Side-chain swaps in a minibinder against an integrating conjugative element protein

A tyrosine on a helical face of the target, an integrating conjugative element protein from Halomonadaceae, met both helices of a 64-residue minibinder. Structures and binding outcomes alike came from computation, and none was checked by experiment.

Target sequence: MERHHPRRWLAAFGLCACLVGPALAEPAIEVFTTAGEPAVNVPSGVAVIELDAPGRLDAELSQDLPADPDVAAALMRERMSTPEWQETADRYADSYLGLARAWQLGLEKVPAVVIDGRYVIYGQPDVAEALREAERLMGQEGRR

Starting binder: LKVKDNGDDDPGTMTFRDVVLALRDANLNFVALLAEGGTERNRRFAQYLKEILDRVEAEHRADE

Modelled complex:
Amino acid sequence: MERHHPRRWLAAFGLCACLVGPALAEPAIEVFTTAGEPAVNVPSGVAVIELDAPGRLDAELSQDLPADPDVAAALMRERMSTPEWQETADRYADSYLGLARAWQLGLEKVPAVVIDGRYVIYGQPDVAEALREAERLMGQEGRR
Amino acid sequence: LKVKDNGDDDPGTMTFRDVVLALRDANLNFVALLAEGGTERNRRFAQYLKEILDRVEAEHRADE
Repeated sequence: MERHHPRRWLAAFGLCACLVGPALAEPAIEVFTTAGEPAVNVPSGVAVIELDAPGRLDAELSQDLPADPDVAAALMRERMSTPEWQETADRYADSYLGLARAWQLGLEKVPAVVIDGRYVIYGQPDVAEALREAERLMGQEGRR
Repeated sequence: LKVKDNGDDDPGTMTFRDVVLALRDANLNFVALLAEGGTERNRRFAQYLKEILDRVEAEHRADE
């Protein structure tokens, strides 16, 4: 049996690829935050990834579970067998994709503004300012 | 990575480890839920997430 979720998954990642931008045009900007220190002055078209979003999704999904763990587990298995679960599973996967990306990049802290996977500005939640800091670093390299 | 670090001047800055550990504490056992979701993609992603979480916990324990 051949199920072609890879193409649908790639289409969903295609929308997320707007975070990185086309390789032939502008620098790819990735912003990593938490809700406790939100990003500000975010340029249009720049997506912001909240690394703590999975915890809020867990809370949302667990708020109506019964206290009996066996009943709760059975209810979750029933929910997971429905077509509606696919959307929830995608939300879970999307919410954790940022964590996996931050790990792959070797990020040590948040907030972090990452440019082209090569430059990282830590501790500057003002994204416009972080980009100016990055431009100064990149401009110094180019002048040499 | 070339790094500019303003973290010492920003009191809201968190380490990546602290974020991961907070997620683990709030978790409905996300890895198990994805694995039971039945798709091969979900199982592979769940395994990858488990490796990240285990590595962060090991590093935290070593820093104890």

The binder's extended N-terminus formed backbone hydrogen bonds with target strand residues R118, V120 and Y122. On the binder's first helix, F16 sat among target L51, L99, A102, W103 and E108, while binder N27, F30, F45 and L49 surrounded the target tyrosine, Y96. Each candidate was built on and compared with the best design so far, called the template.

The first candidate swapped T to K at position 15 and Y to N at position 48, and was predicted to bind more weakly. Position 15 only grazed the target with either residue. Y48, on the binder's second helix, had rested against target A100, and the smaller asparagine lost that contact, a plausible source of the decline.

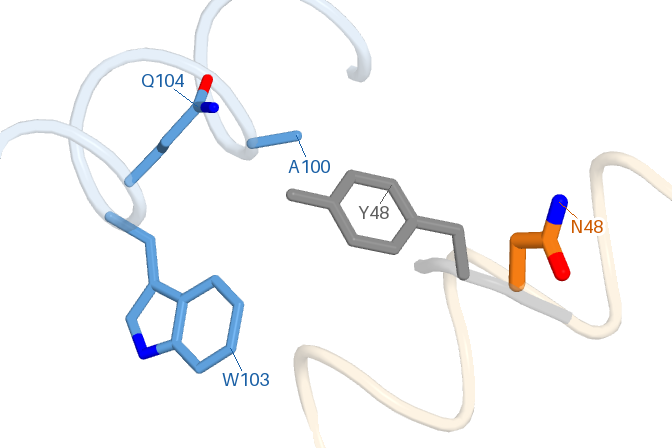
Y to N at position 48 near target A100, W103 and Q104, with the old side chain gray, the new one orange and target residues blue. In every panel, a dashed line is a polar contact in that particular model; the description keeps to bonds found in a majority of the models.

D to L at position 10, F to Y at position 16 and L to A at position 49 led to a large predicted loss. The binder could not be placed reliably. A hydroxyl may have suited the mostly nonpolar surroundings of F16 poorly, and alanine would shorten the reach toward target Y96. Removing the charge of D10 near target E37 evidently did not compensate.

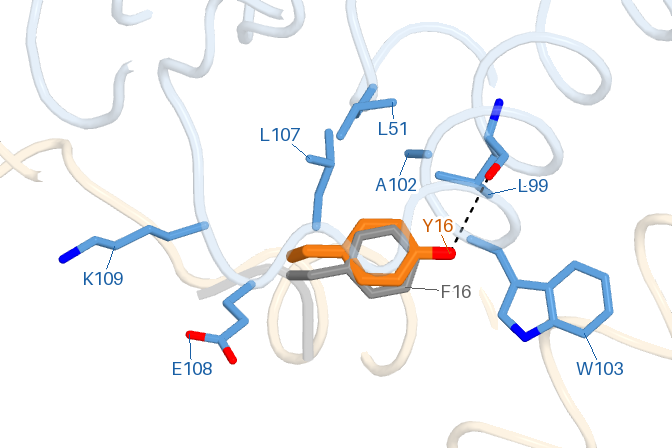
F to Y at position 16, among target L51, L99, A102 and W103.

Swapping L to G at position 49 and R to K at position 55 weakened predicted binding. Lysine kept arginine's contact with target W103, but glycine scarcely reached target Y96. Lost packing and glycine's tendency to loosen helices made position 49 the likelier cause.

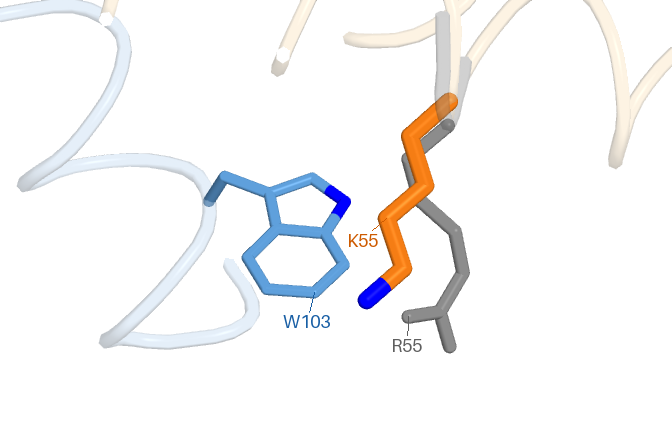
R to K at position 55, beside target W103.

With F to I at position 16, A to E at position 26 and R to A at position 41, the candidate was predicted to bind more weakly. Isoleucine kept the backbone hydrogen bond to target E108 but lay against target L107 and K109 instead of L51, L99, A102 and W103. E26 brought a like charge near target D58, possibly adding repulsion. Position 41 had no lasting contact in either form.

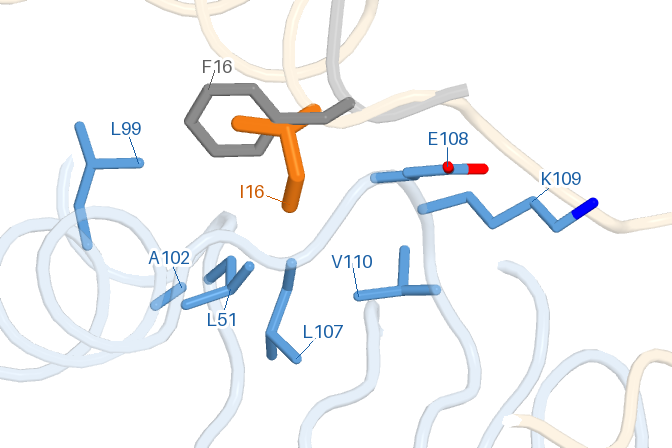
F to I at position 16, with target L51, L99, L107 and E108.

Combining D to P at position 5 with F to L at position 16 gave a large predicted loss. No dependable complex emerged. Proline could not supply the salt bridge from D5 to target K109, and leucine lacked the broad ring of F16, so either swap could have been responsible.

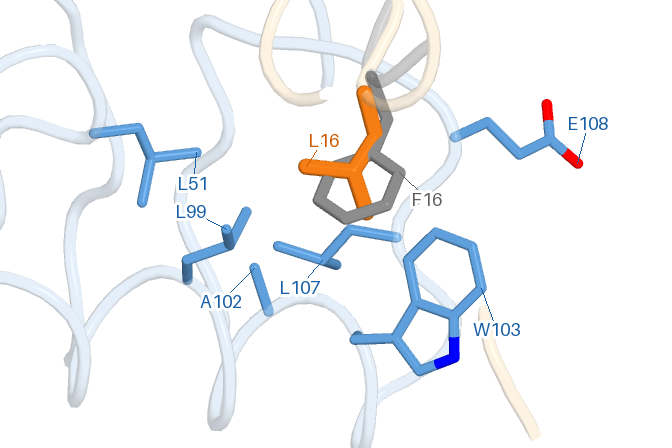
F to L at position 16, among target L51, L99, A102 and W103.

After L to V at position 23, E to K at position 36 and L to R at position 49, predicted binding fell steeply. In the template, L23 met target D52 and P54, E36 met target R77, and L49 met target Y96. The new arrangement was uncertain, but lysine would be expected to repel R77, and arginine would put a charge into nonpolar packing.

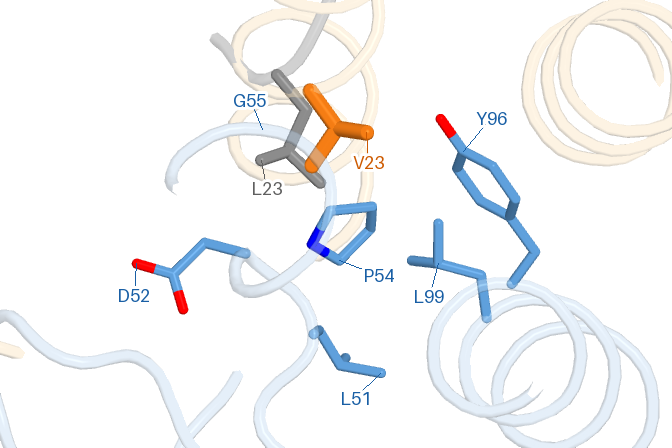
L to V at position 23, near target D52, P54 and L99.

The candidate carrying K to L at position 4 and L to E at position 49 was predicted to bind far more weakly. Its placement was unresolved. K4 had bonded to the target strand through its backbone, which leucine could also do, so a carboxylate against the ring of target Y96 seemed the greater liability.

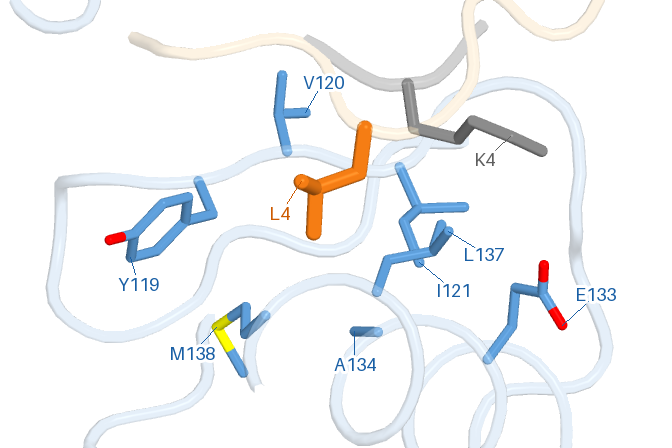
K to L at position 4, near target Y119, I121 and L137.

G to T at position 12 and R to V at position 41 produced a large predicted loss. No reliable complex was found, and the old contacts offered little explanation: G12 had only brushed target E37 and V110, and R41 had no stable partner. The binder's loop may have needed glycine's flexibility.

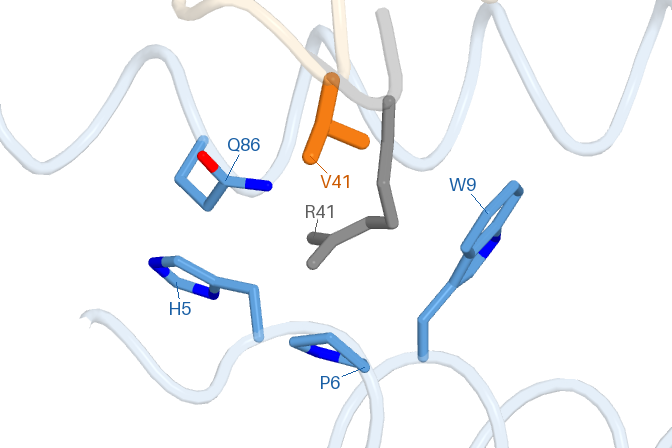
R to V at position 41, laid onto the template's pose, with target H5, P6, W9 and Q86.

Together, V to M at position 3, F to R at position 30 and L to I at position 33 lowered predicted affinity. M3 added packing with target V120, and R30 stayed against target Y92 and Y96 while forming a salt bridge with D58. Position 33 traded target M76 for M80, W85 and Y92, and binder K4 lost its contact with target I121. These contacts did not clearly explain the loss.

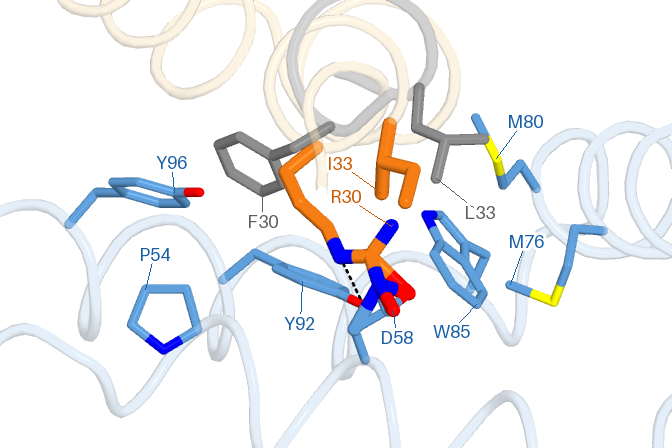
F to R at position 30 and L to I at position 33, with target D58, M76, M80, W85, Y92 and Y96.

For L to I at position 23, E to W at position 36 and R to N at position 41, much weaker binding was predicted. The new contacts could not be established. Tryptophan removed the charge that paired with target R77, and isoleucine, branched close to the backbone, may have fitted less well against target D52 and P54.

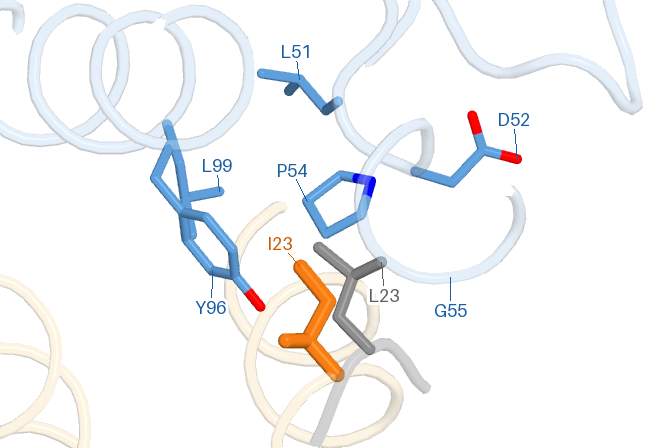
L to I at position 23, near target D52, P54 and L99.

The candidate with G to F at position 7 and G to L at position 37 showed a large predicted loss. Both glycines had hardly met the target. F7 now lay against target K109, V110, P111, Y122 and G123, and L37 against target R77 and M80. However, binder D10 left target G123 and binder F30 left target Y96, suggesting that the added bulk disturbed the fit elsewhere.

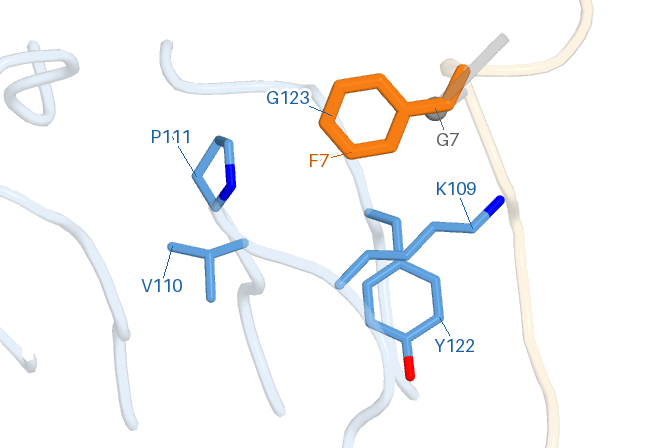
G to F at position 7, with target K109, V110, P111, Y122 and G123.

Swapping F to Y at position 16, E to R at position 36 and R to L at position 41 sharply reduced predicted binding. The binder had no trustworthy placement. Tyrosine again added a hydroxyl to a ring that had sat among nonpolar groups, and R36 would set a positive charge against target R77. Either could have contributed.

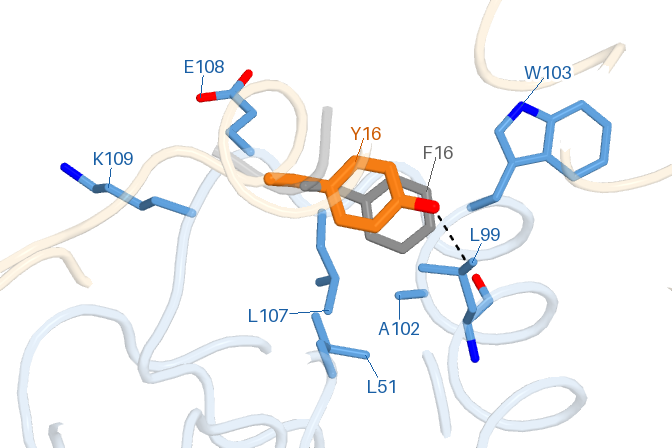
F to Y at position 16, with target L51, L99, W103 and E108.

With D to L at position 10, N to S at position 27 and L to G at position 49, the candidate was predicted to bind far more weakly. Its contacts remained undetermined. N27 had hydrogen bonded to target Y96 and L49 had leaned on it, so shortening both probably loosened the hold on that tyrosine. The loop swap near target G123 may also have mattered.

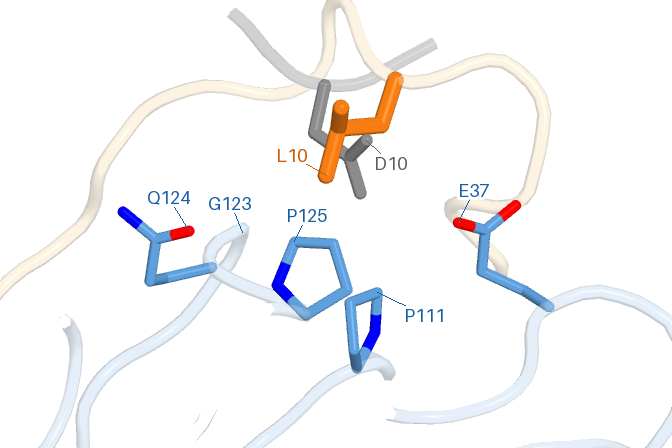
D to L at position 10, near target E37, P111 and G123.

L to Q at position 1 and K to V at position 4 gave a predicted gain, and both entered the template. Q1 stayed against target R118 and V120 and added a hydrogen bond to the backbone of target L105. V4 kept lysine's backbone bonds and its contact with target I121, while binder L33 reached target W85. Valine's preference for extended backbones may have helped, although neither swap was tested alone.

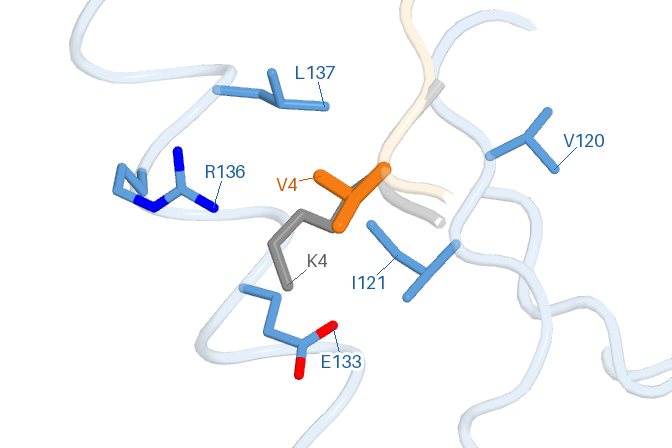
K to V at position 4, near target V120, I121 and L137.

Pairing E to F at position 36 with N to K at position 42 brought a large predicted loss. In this template E36 had rested on target M80, whereas phenylalanine found no lasting partner. K42, on the second helix, replaced a hydrogen bond to target D90 with a salt bridge and touched target A89. That apparently did not offset the other losses, which included the salt bridge from binder K2 to target E141.

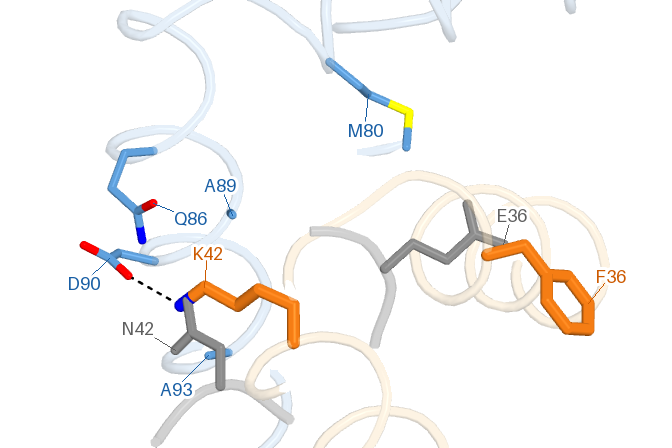
N to K at position 42 and E to F at position 36, with target M80, A89 and D90.

The candidate carrying Q to L at position 1 and N to Q at position 42 was predicted to bind more tightly, and became the template. The restored leucine gave up a hydrogen bond but nestled among target L105, L107 and V114 as well as R118 and V120. The longer Q42 hydrogen bonded to target Q86 as well as D90, and touched A89. Either gain could have outweighed the lost backbone bond between binder V4 and target Y122.

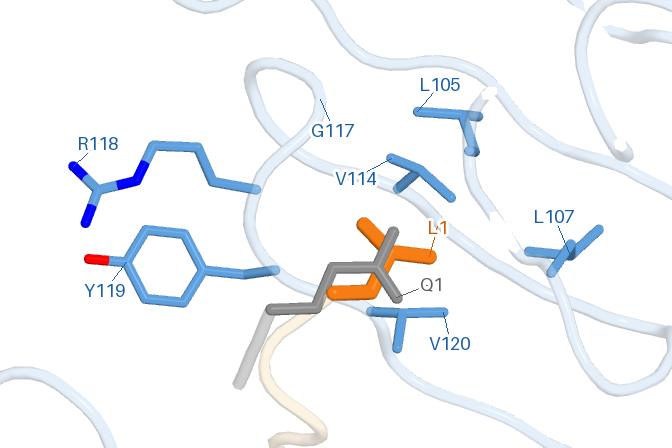
Q to L at position 1, among target L105, L107, V114, R118 and V120.

N to I at position 27, L to M at position 34 and E to Q at position 64 tightened predicted binding, and all were retained. I27 lost the side-chain hydrogen bond to target Y96 but kept the backbone bond and offered the ring a nonpolar surface. Position 34 stayed on target A89 and exchanged A93 for W85, whose broad ring may have suited the flexible methionine. Position 64 never engaged the target steadily, so the first two swaps were the likelier contributors.

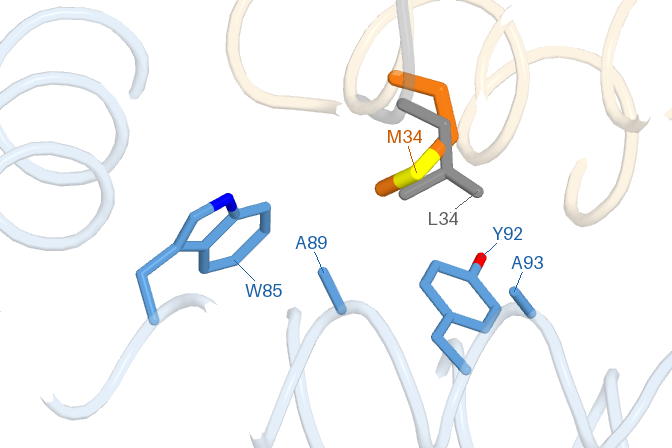
L to M at position 34, with target W85, A89, Y92 and A93.

This candidate was the best overall and was predicted to bind far more tightly than the starting binder. It differed from the start by V4, I27, M34, Q42 and Q64, with position 1 back at leucine.

Final binder: LKVVDNGDDDPGTMTFRDVVLALRDAILNFVALMAEGGTERQRRFAQYLKEILDRVEAEHRADQ

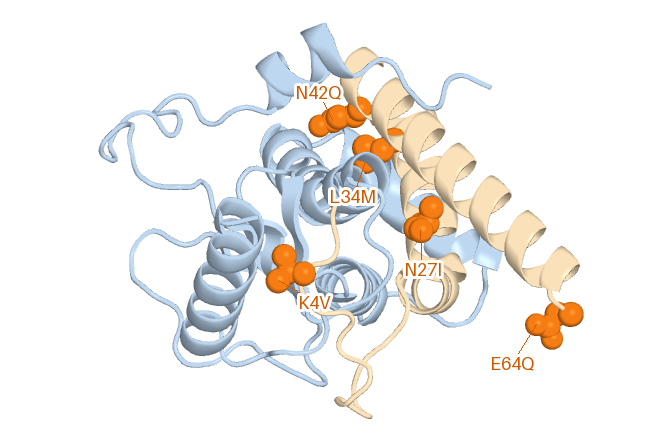
The final complex, with the target pale blue, the binder pale orange and side chains that differ from the start as orange spheres.

Overall, the predictions favored a binder that paired its N-terminal backbone with the target strand and covered the helical face with nonpolar side chains, although swaps always came in groups and individual roles were inferred. Along the strand, they favored leucine at binder position 1 and valine at position 4. On the helical face, they favored phenylalanine at position 16 against target L51, L99, A102 and W103, hydrophobic residues at positions 27, 30, 45 and 49 around target Y96, leucine at position 23 and tyrosine at position 48. Toward the edge, the preferred design placed methionine at position 34 on target W85, glutamate at position 36 beside target R77, and glutamine at position 42 beside target D90. The predictions argued against replacing binder F16 or E36, shrinking or charging position 49, branching position 23 near the backbone, and enlarging the glycines at positions 7, 12 and 37.